Side-chain preferences of an antibody Fv modelled against DsrE

A helical glutamate of the Enterococcus sulfur reduction protein DsrE was the most distinctive residue of the site, ringed by aromatic and charged side chains of an antibody Fv. All structures and binding effects described here were computed, and would need confirming by experiment.

Target sequence: MKVVFHVDEVEKWQEATRNIQNLLNLVQDAEIVLVANGSGVQSYQLEHAQKFISKYPNVSFHACKNALKAFLMENAVPEGVTVVSAGVLDLIQLQEAGFTYIKP

Starting Fv sequence: VH: EVQLVQSGAEVKKPGESLKISCKGSGYTSILYLIGWVRQMPGKGLEWMGFIEFLFLDTNYAPSFQGQVTISADKSISTAYLQWSSLKASDTAMYYCARRIHNIGKYGFDSWGQGTLVTVSS VL: DIQMTQSPSSLSASVGDRVTITCRASQSVSNRLAWYQQKPGKAPKLLIYAATSLQSGVPSRFSGSGSGTDFTLTISSLQPEDFATYYCQQLRYIPWTFGQGTKVEIK

Predicted structure:
């Protein structure tokens, strides 16, 4: 099972991560990517988010480079977050690779 | 201008409850946290814990876990530190401090004036 | 918990002296270290964030250096208003512990 969660607003982080937890409880080997763009990249500044990322090392966390730049975050991406050149392209490529798209 | 205004000094007896406040102003984002710091008379700074305002998540230093409650009211930009039963050893100055989620800025750039809590018979 | 050890615990210096205070972490905290100044009866004031970055409004005679486990606060030419207690704080691992402080006194 391959799933990509799209977080484009910081307020959606908690719902997205709750959904990830619930999915992993039901499907322990699910392949999960979270892609943040827009204001959603600000989620990676939260202590709440950094704790979640460290607890779930098998989940891939992606950040859109242009969104990071827009929010002055080029130098504050936490450990465990992968910077991608464009969030839209990343979402397209993941879906073409068979990931089911979920936007909370 | 960013300001943190703490509630006034308190004189209490052992066993009494207390809730002190830290009201913030001068900022427009919810992306910040408020930390609480204890300073016993003549001693250094001790980290107590924090509340992150967006989802009201708390974290406590181990020595304060179960000893105090940190809470907040987002609607009035106010954080709280609370004891259910004060001890004489709780006599100290208590500071609140703000850290915004501004990238690479690892430090507390705004501090309240402090709240002196005196617990004596 | 990360232990933060400051050296020295106190020092005496004259106006115009170069003052160096060190802070050692029990494990790497990367650059997530802050320096504060506290005067008696006053709240702490942020001097240095991210180990080396000068906070706005802080005089340029203050500087921070180091990364990982070993950090230094330097005052290049001590002024009368710099007699205070200085604290480091690590912000990489919760709980965000302080050093025990360094008191800088007039000689």
């Amino acid at each position: 099972m391959k799933v990509v969660f799209h977080v484009d607003e910081v307020e959606k982080w908690q719902e997205a991560t709750r959904n990830i937890q619930n999915l992993l409880n039901l499907v322990q080997d699910a392949e999960i990517v979270l892609v943040a763009n827009g204001s959603g990249v600000q989620s990676y500044q939260l202590e709440h988010a950094q704790k979640f990322i460290s607890k779930y090392p098998n989940v891939s966390f992606h950040a859109c480079k242009n969104a990071l730049k827009a929010f002055l975050m080029e130098n504050a991406v936490p450990e465990g977050v992968t910077v991608v050149s464009a969030g839209v392209l990343d979402l397209i490529q993941l879906q073409e690779a068979g990931f089911t798209y979920i936007k909370p | 201008e960013v300001q943190l205004v703490q509630s006034g000094a308190e004189v209490k007896k052992p066993g009494e409850s207390l809730k002190i406040s830290c009201k913030g102003s001068g900022y427009t984002s919810i992306l910040y946290l408020i930390g609480w710091v204890r300073q016993m008379p003549g001693k250094g700074l001790e980290w107590m814990g924090f509340i992150e305002f967006l989802f009201l998540d708390t974290n406590y230093a181990p020595s304060f876990q179960g000893q105090v409650t940190i809470s907040a009211d987002k609607s009035i930009s106010t954080a709280y530190l609370q004891w259910s039963s004060l001890k004489a050893s709780d006599t100290a100055m208590y500071y609140c401090a703000r850290r915004i989620h501004n990238i690479g800025k690892y430090g507390f750039d705004s501090w309240g004036q402090g709240t002196l809590v005196t617990v004596s018979s | 918990d990360i232990q933060m050890t400051q050296s020295p615990s106190s020092l005496s210096a004259s106006v115009g002296d170069r003052v160096t205070i060190t802070c050692r972490a029990s494990q790497s905290v990367s650059n997530r270290l802050a320096w504060y100044q506290q005067k008696p009866g006053k709240a702490p004031k942020l001097l240095i964030y991210a180990a080396t970055s000068l906070q706005s409004g802080v005089p340029s005679r203050f500087s921070g250096s180091g990364s990982g486990t070993d950090f230094t606060l330097t005052i290049s030419s001590l002024q009368p208003e710099d007699f205070a207690t200085y604290y480091c704080q690590q912000l990489r691992y919760i709980p965000w512990t302080f050093g025990q402080g360094t008191k800088v006194e007039i000689k």

Numbering runs sequentially along each chain. Binder residues are marked HC (heavy chain) or LC (light chain), and unmarked residues belong to the target. The glutamate, E47, formed a salt bridge with HC R99 and lay against HC F50, HC E52 and LC W96. CDR-H2 covered its neighbours L46 and H48, with HC F55 extending to W13 and Q14. HC L31 rested on Q42, while CDR-H3 reached Q45 and the loop around A76.

The first variant carried HC D57Y, replacing a CDR-H2 aspartate that hydrogen-bonded to H48 and lay against it. With this swap, the binder was expected to bind far less tightly. No reliable complex was obtained, perhaps because the large ring could not fit where the short carboxylate had met the histidine.

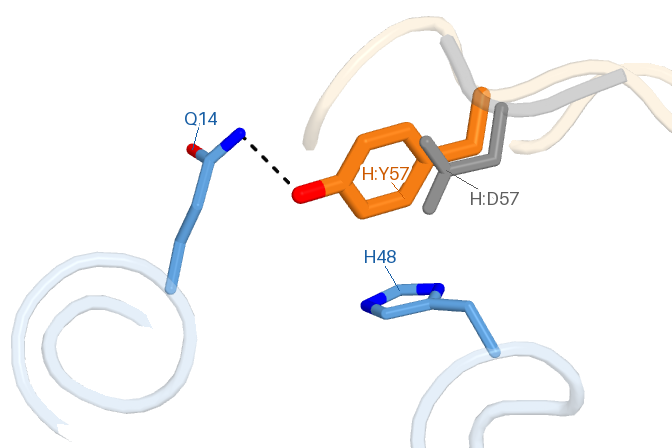
HC D57Y near target Q14 and H48, with the old side chain gray, the new one orange and target residues blue. Dashes in these pictures mark polar contacts in a single prediction; the text follows the consensus of the predictions, so the two can differ.

HC G104L added a side chain to a CDR-H3 glycine that only grazed A76. With it in place, the binder roughly matched the running best in predicted binding. The leucine did settle against A76, but this small nonpolar contact apparently added little, and the glycine was kept.

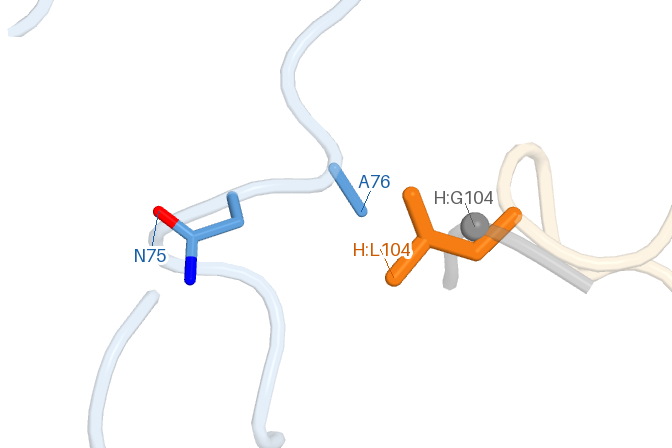
HC G104L beside target N75 and A76.

In CDR-L3, LC W96Y replaced the tryptophan lying against E47. The swap was expected to weaken the complex greatly. The variant could not be placed with confidence, suggesting that the smaller phenol was a poor substitute for the broad indole beside the glutamate.

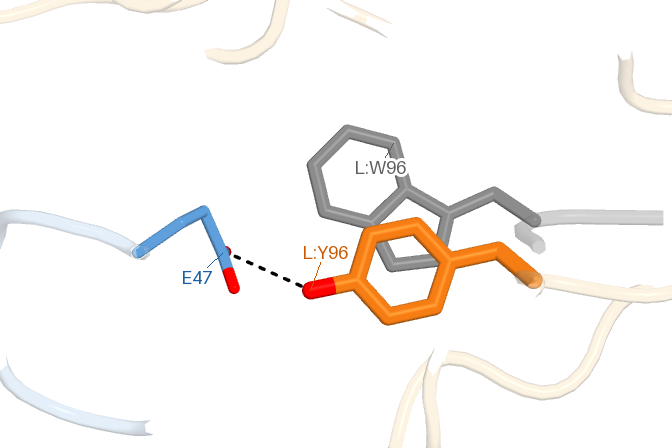
LC W96Y beside target E47.

The binder was next altered by HC F50Y and HC I103N, where the phenylalanine had touched E47 and the isoleucine Q45, M73 and A76. Its predicted grip was greatly loosened, and no dependable binding mode emerged. Both swaps put polar groups into nonpolar side chains at the interface, and either could have been responsible.

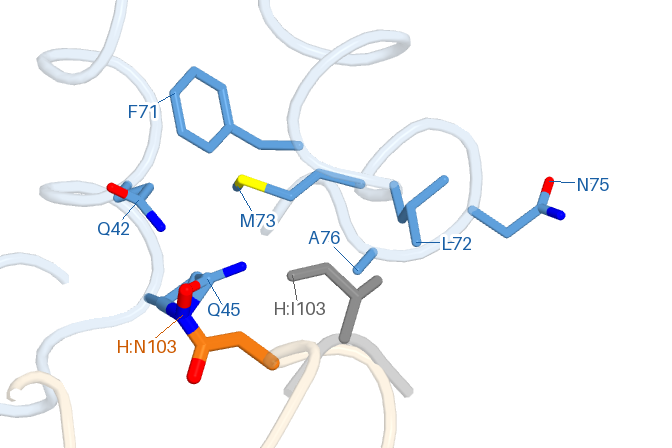
HC I103N among target Q42, Q45, F71, L72, M73, N75 and A76.

HC L54K exchanged the CDR-H2 leucine resting on L46 for lysine. The binder was then expected to bind much less tightly. Its position on the target became uncertain, plausibly because a flexible, charged side chain had replaced a hydrophobic partner for L46.

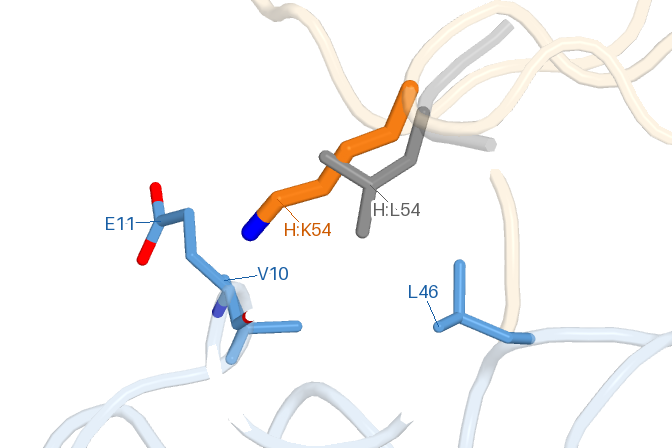
HC L54K overlaid on the earlier design's pose, with target V10, E11 and L46.

HC E52P removed a glutamate that lay against L46 and E47 and hydrogen-bonded to the backbone of E47 and H48. With proline in place, the binder was predicted to underperform the running best by a wide margin. No convincing complex was found. Proline could not have made those bonds, and may also have distorted CDR-H2.

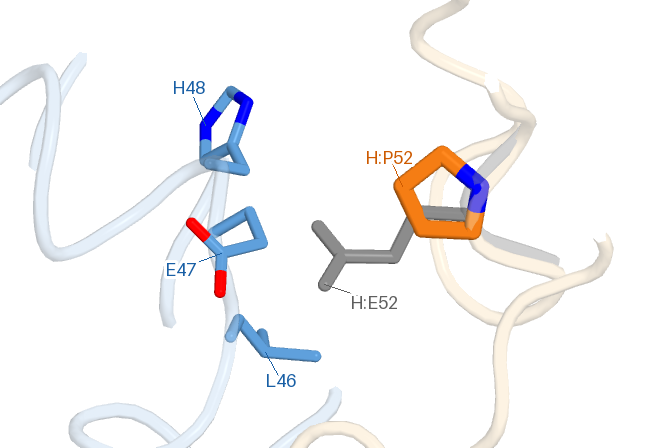
HC E52P overlaid on the earlier design's pose, with target L46, E47 and H48.

HC D57H and HC I103L were then combined, changing the aspartate bonded to H48 and the isoleucine touching Q45, M73 and A76. The pair was expected to weaken the complex severely. The modelled arrangement was unreliable, and this variant alone could not separate the two swaps, although losing the carboxylate beside H48 was the larger chemical change.

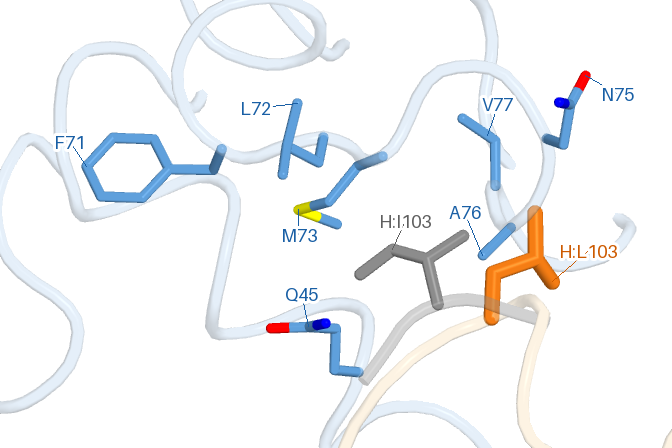
HC I103L overlaid on the earlier design's pose, with target Q45, F71, L72, M73, N75, A76 and V77.

Another pairing joined HC H101N, at a histidine that skimmed Q45, with HC I103L, at the same isoleucine as before. The predicted grip tightened, and this variant became the running best. HC N101 now sat against Q45, while HC L103 had shifted to L72. CDR-H3 seemed to have reseated itself, though neither swap could be credited alone. Leucine was evidently acceptable here, which cast suspicion on HC D57H in the previous variant.

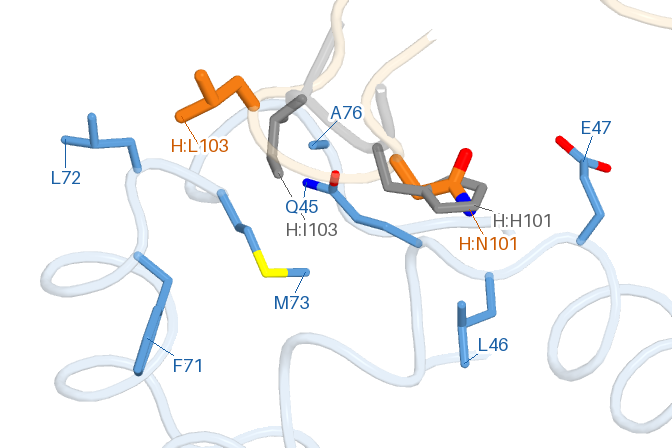
HC H101N and HC I103L with target Q45, L46, E47, F71, L72, M73 and A76.

On this background, HC G104L again replaced the glycine at the edge of A76. The binder was expected to bind more tightly, and the swap was carried forward. HC L104 lay against N75 and A76, while HC N101 gained L46 and HC L103 gained A76 and V77. Since the same swap had been neutral earlier, its value probably depended on how the neighbouring swaps had positioned the loop.

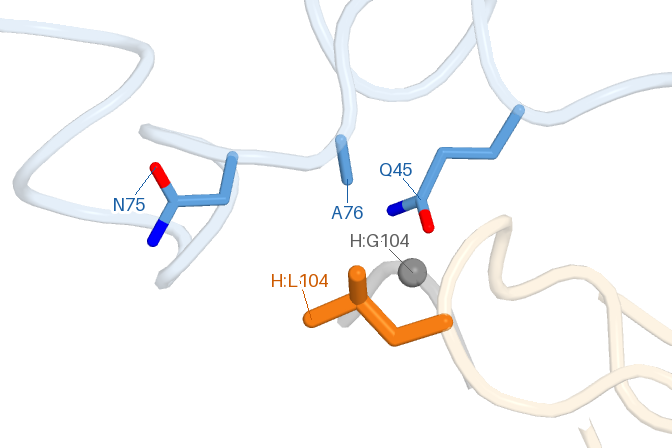
HC G104L with target Q45, N75 and A76.

HC N102D placed a charge on an asparagine that only brushed Q45. The variant was predicted to perform about as well as the running best, and was not adopted. The aspartate remained peripheral. HC L103 lost V77 and its backbone hydrogen bond to Q45, while the backbone of HC N101 gained a bond to Q45, so the changes may have offset each other.

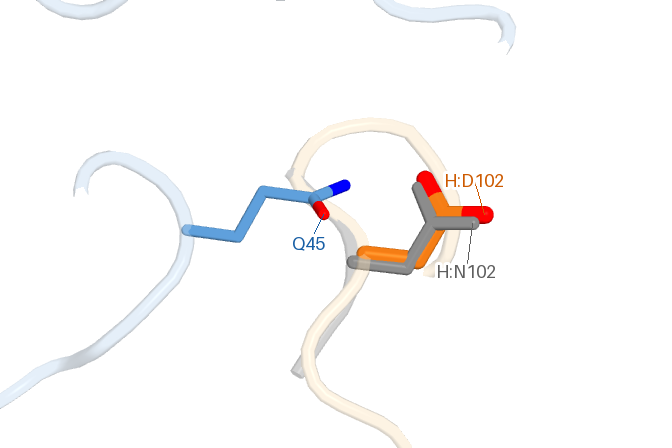
HC N102D beside target Q45.

HC D57Y was revisited when the aspartate was making only marginal contact with H48. The swap was again expected to weaken the complex greatly, leaving no trustworthy arrangement. With so little contact to lose, the tyrosine's bulk or the missing charge seemed a likelier cause than a broken hydrogen bond.

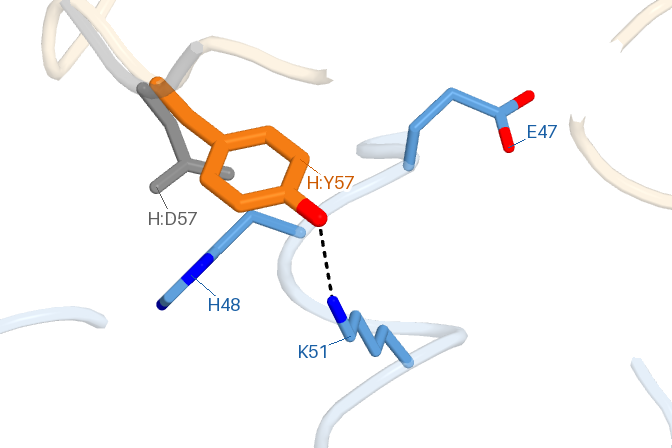
HC D57Y near target E47, H48 and K51.

The binder was then altered by two reversions, HC N101H and HC L104G, removing the asparagine on Q45 and L46 and the leucine on N75 and A76. Its predicted grip loosened. The histidine hydrogen-bonded to Q45 but no longer reached L46, and the glycine scarcely met A76. HC L103 lost A76 and Q45, including its backbone bond, and a new contact between HC L31 and V10 did not compensate. The leucine remaining at HC 103 appeared to need support from one or both of the reverted positions.

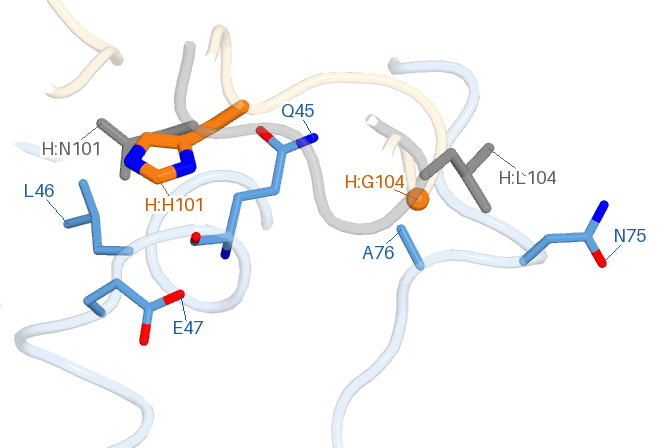
HC N101H and HC L104G with target Q45, L46, E47, N75 and A76.

HC E52T shortened the glutamate that touched L46 and E47 and bonded to the backbone of E47 and H48. With threonine, the binder was expected to bind far less tightly, and could not be positioned reliably. Together with the proline result, this suggested a need for the reach and hydrogen-bond acceptors of glutamate.

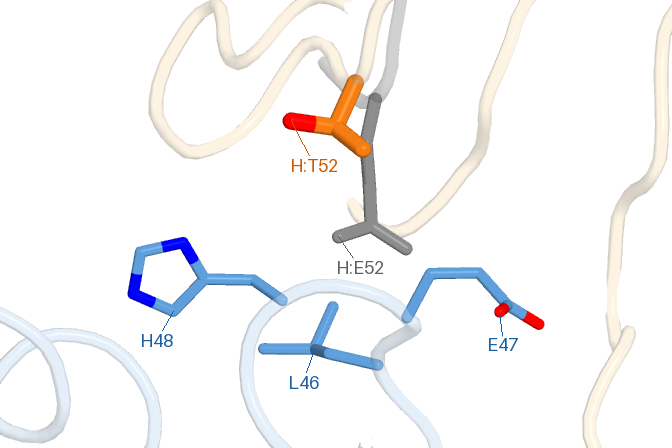
HC E52T overlaid on the earlier design's pose, with target L46, E47 and H48.

HC L54I moved the branch point of the leucine resting on L46. With it in place, the binder was predicted to outperform the running best, and took over that role. The isoleucine kept L46 and also reached V10. Unlike lysine, it preserved the hydrophobic character of the position, and its shape probably suited this aliphatic patch better than leucine's.

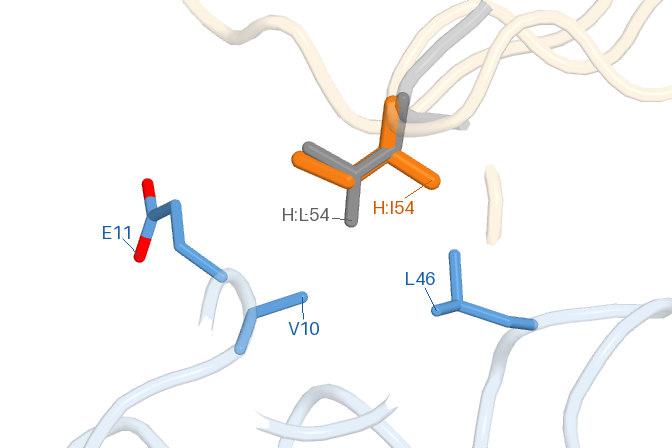
HC L54I with target V10, E11 and L46.

HC F50R substituted arginine for the phenylalanine against E47. The swap was expected to weaken the complex drastically, and no credible binding mode remained. Although opposite in charge to E47, the arginine may have crowded HC R99, already the glutamate's partner, while removing an aromatic wall of the site.

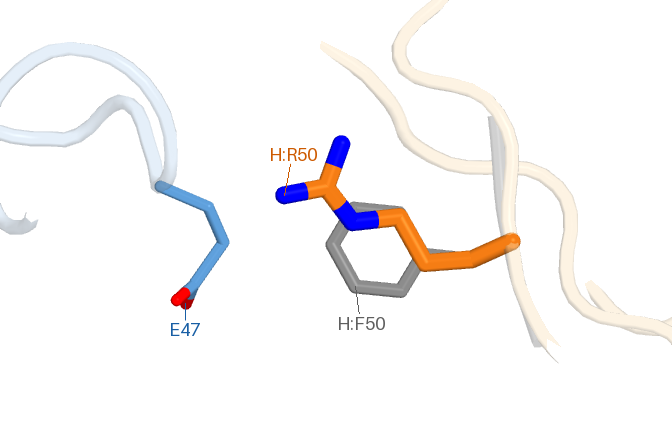
HC F50R overlaid on the earlier design's pose, with target E47.

The binder was next altered by HC N102H, at the asparagine on the fringe of Q45. Its predicted grip slackened. The histidine itself hardly touched Q45, but HC N101 lost L46 and HC L103 lost its backbone bond to Q45. The ring therefore seemed to act indirectly, by unsettling the loop.

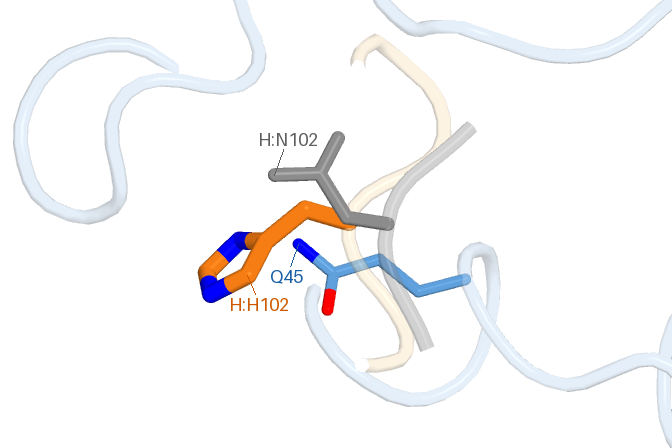
HC N102H beside target Q45.

LC I94L changed a CDR-L3 isoleucine in glancing contact with E47. The binder was expected to bind about as tightly as before, and the isoleucine stayed. The leucine made no persistent contact with the target, consistent with a position that contributed little.

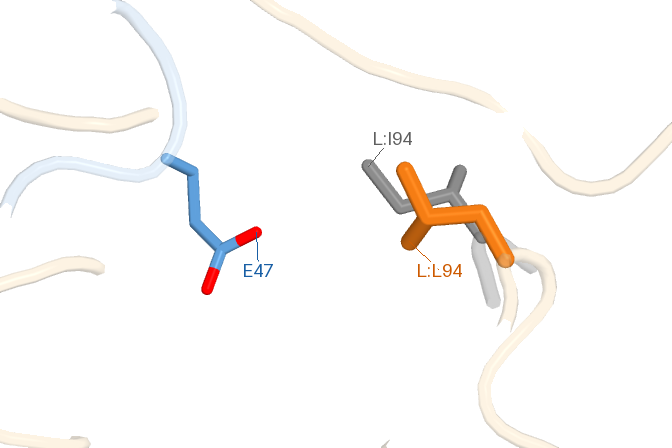
LC I94L near target E47.

HC N101L replaced an asparagine that by then hydrogen-bonded to the backbone of Q45 and lay against Q45 and L46. With leucine in place, the binder fell below the running best in predicted binding. Both contacts survived, but that hydrogen bond was lost, as was the backbone bond from HC L103 to Q45. HC F55 and HC D57 left H48, although HC F55 gained L46 and LC R32 bonded to Q50. The amide had probably helped anchor the loop in a way that a similarly sized hydrocarbon could not.

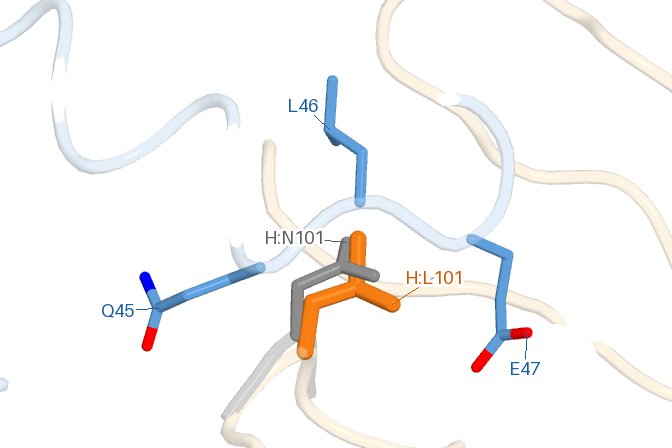
HC N101L with target Q45, L46 and E47.

The best design overall thus carried HC L54I, HC H101N, HC I103L and HC G104L. It was predicted to bind far better than the starting Fv, with a confidently modelled interface.

Final Fv sequence: VH: EVQLVQSGAEVKKPGESLKISCKGSGYTSILYLIGWVRQMPGKGLEWMGFIEFIFLDTNYAPSFQGQVTISADKSISTAYLQWSSLKASDTAMYYCARRINNLLKYGFDSWGQGTLVTVSS VL: DIQMTQSPSSLSASVGDRVTITCRASQSVSNRLAWYQQKPGKAPKLLIYAATSLQSGVPSRFSGSGSGTDFTLTISSLQPEDFATYYCQQLRYIPWTFGQGTKVEIK

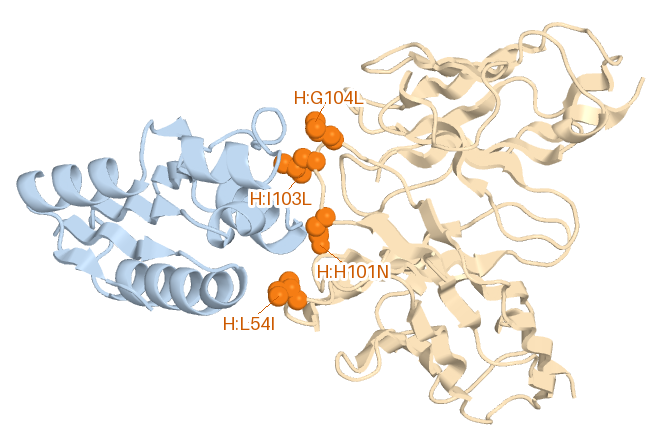
The whole final complex, with the target pale blue, the binder pale orange and the side chains that differ from the start as orange spheres.

Taken together, the predictions favored a binder centred on target Q45 to H48. E47 was best served by the aromatic rings of HC F50 and LC W96, alongside the salt bridge from HC R99, which was never varied. The backbone of E47 and H48 called for the long carboxylate of HC E52, and H48 for the short one of HC D57. V10 and L46 favored a branched hydrophobic residue at HC 54, preferably isoleucine. In CDR-H3, the preferred combination was a small amide at HC 101, bonded to the backbone of Q45, with leucines at HC 103 and HC 104 covering the loop from N75 to P78.

The predictions argued against lysine at HC 54, arginine at HC 50, tyrosine at LC 96, proline or threonine at HC 52, and rings at HC 57. Less severe penalties attended leucine at HC 101 and histidine at HC 102, whereas aspartate at HC 102 and leucine at LC 94 were tolerated without gain.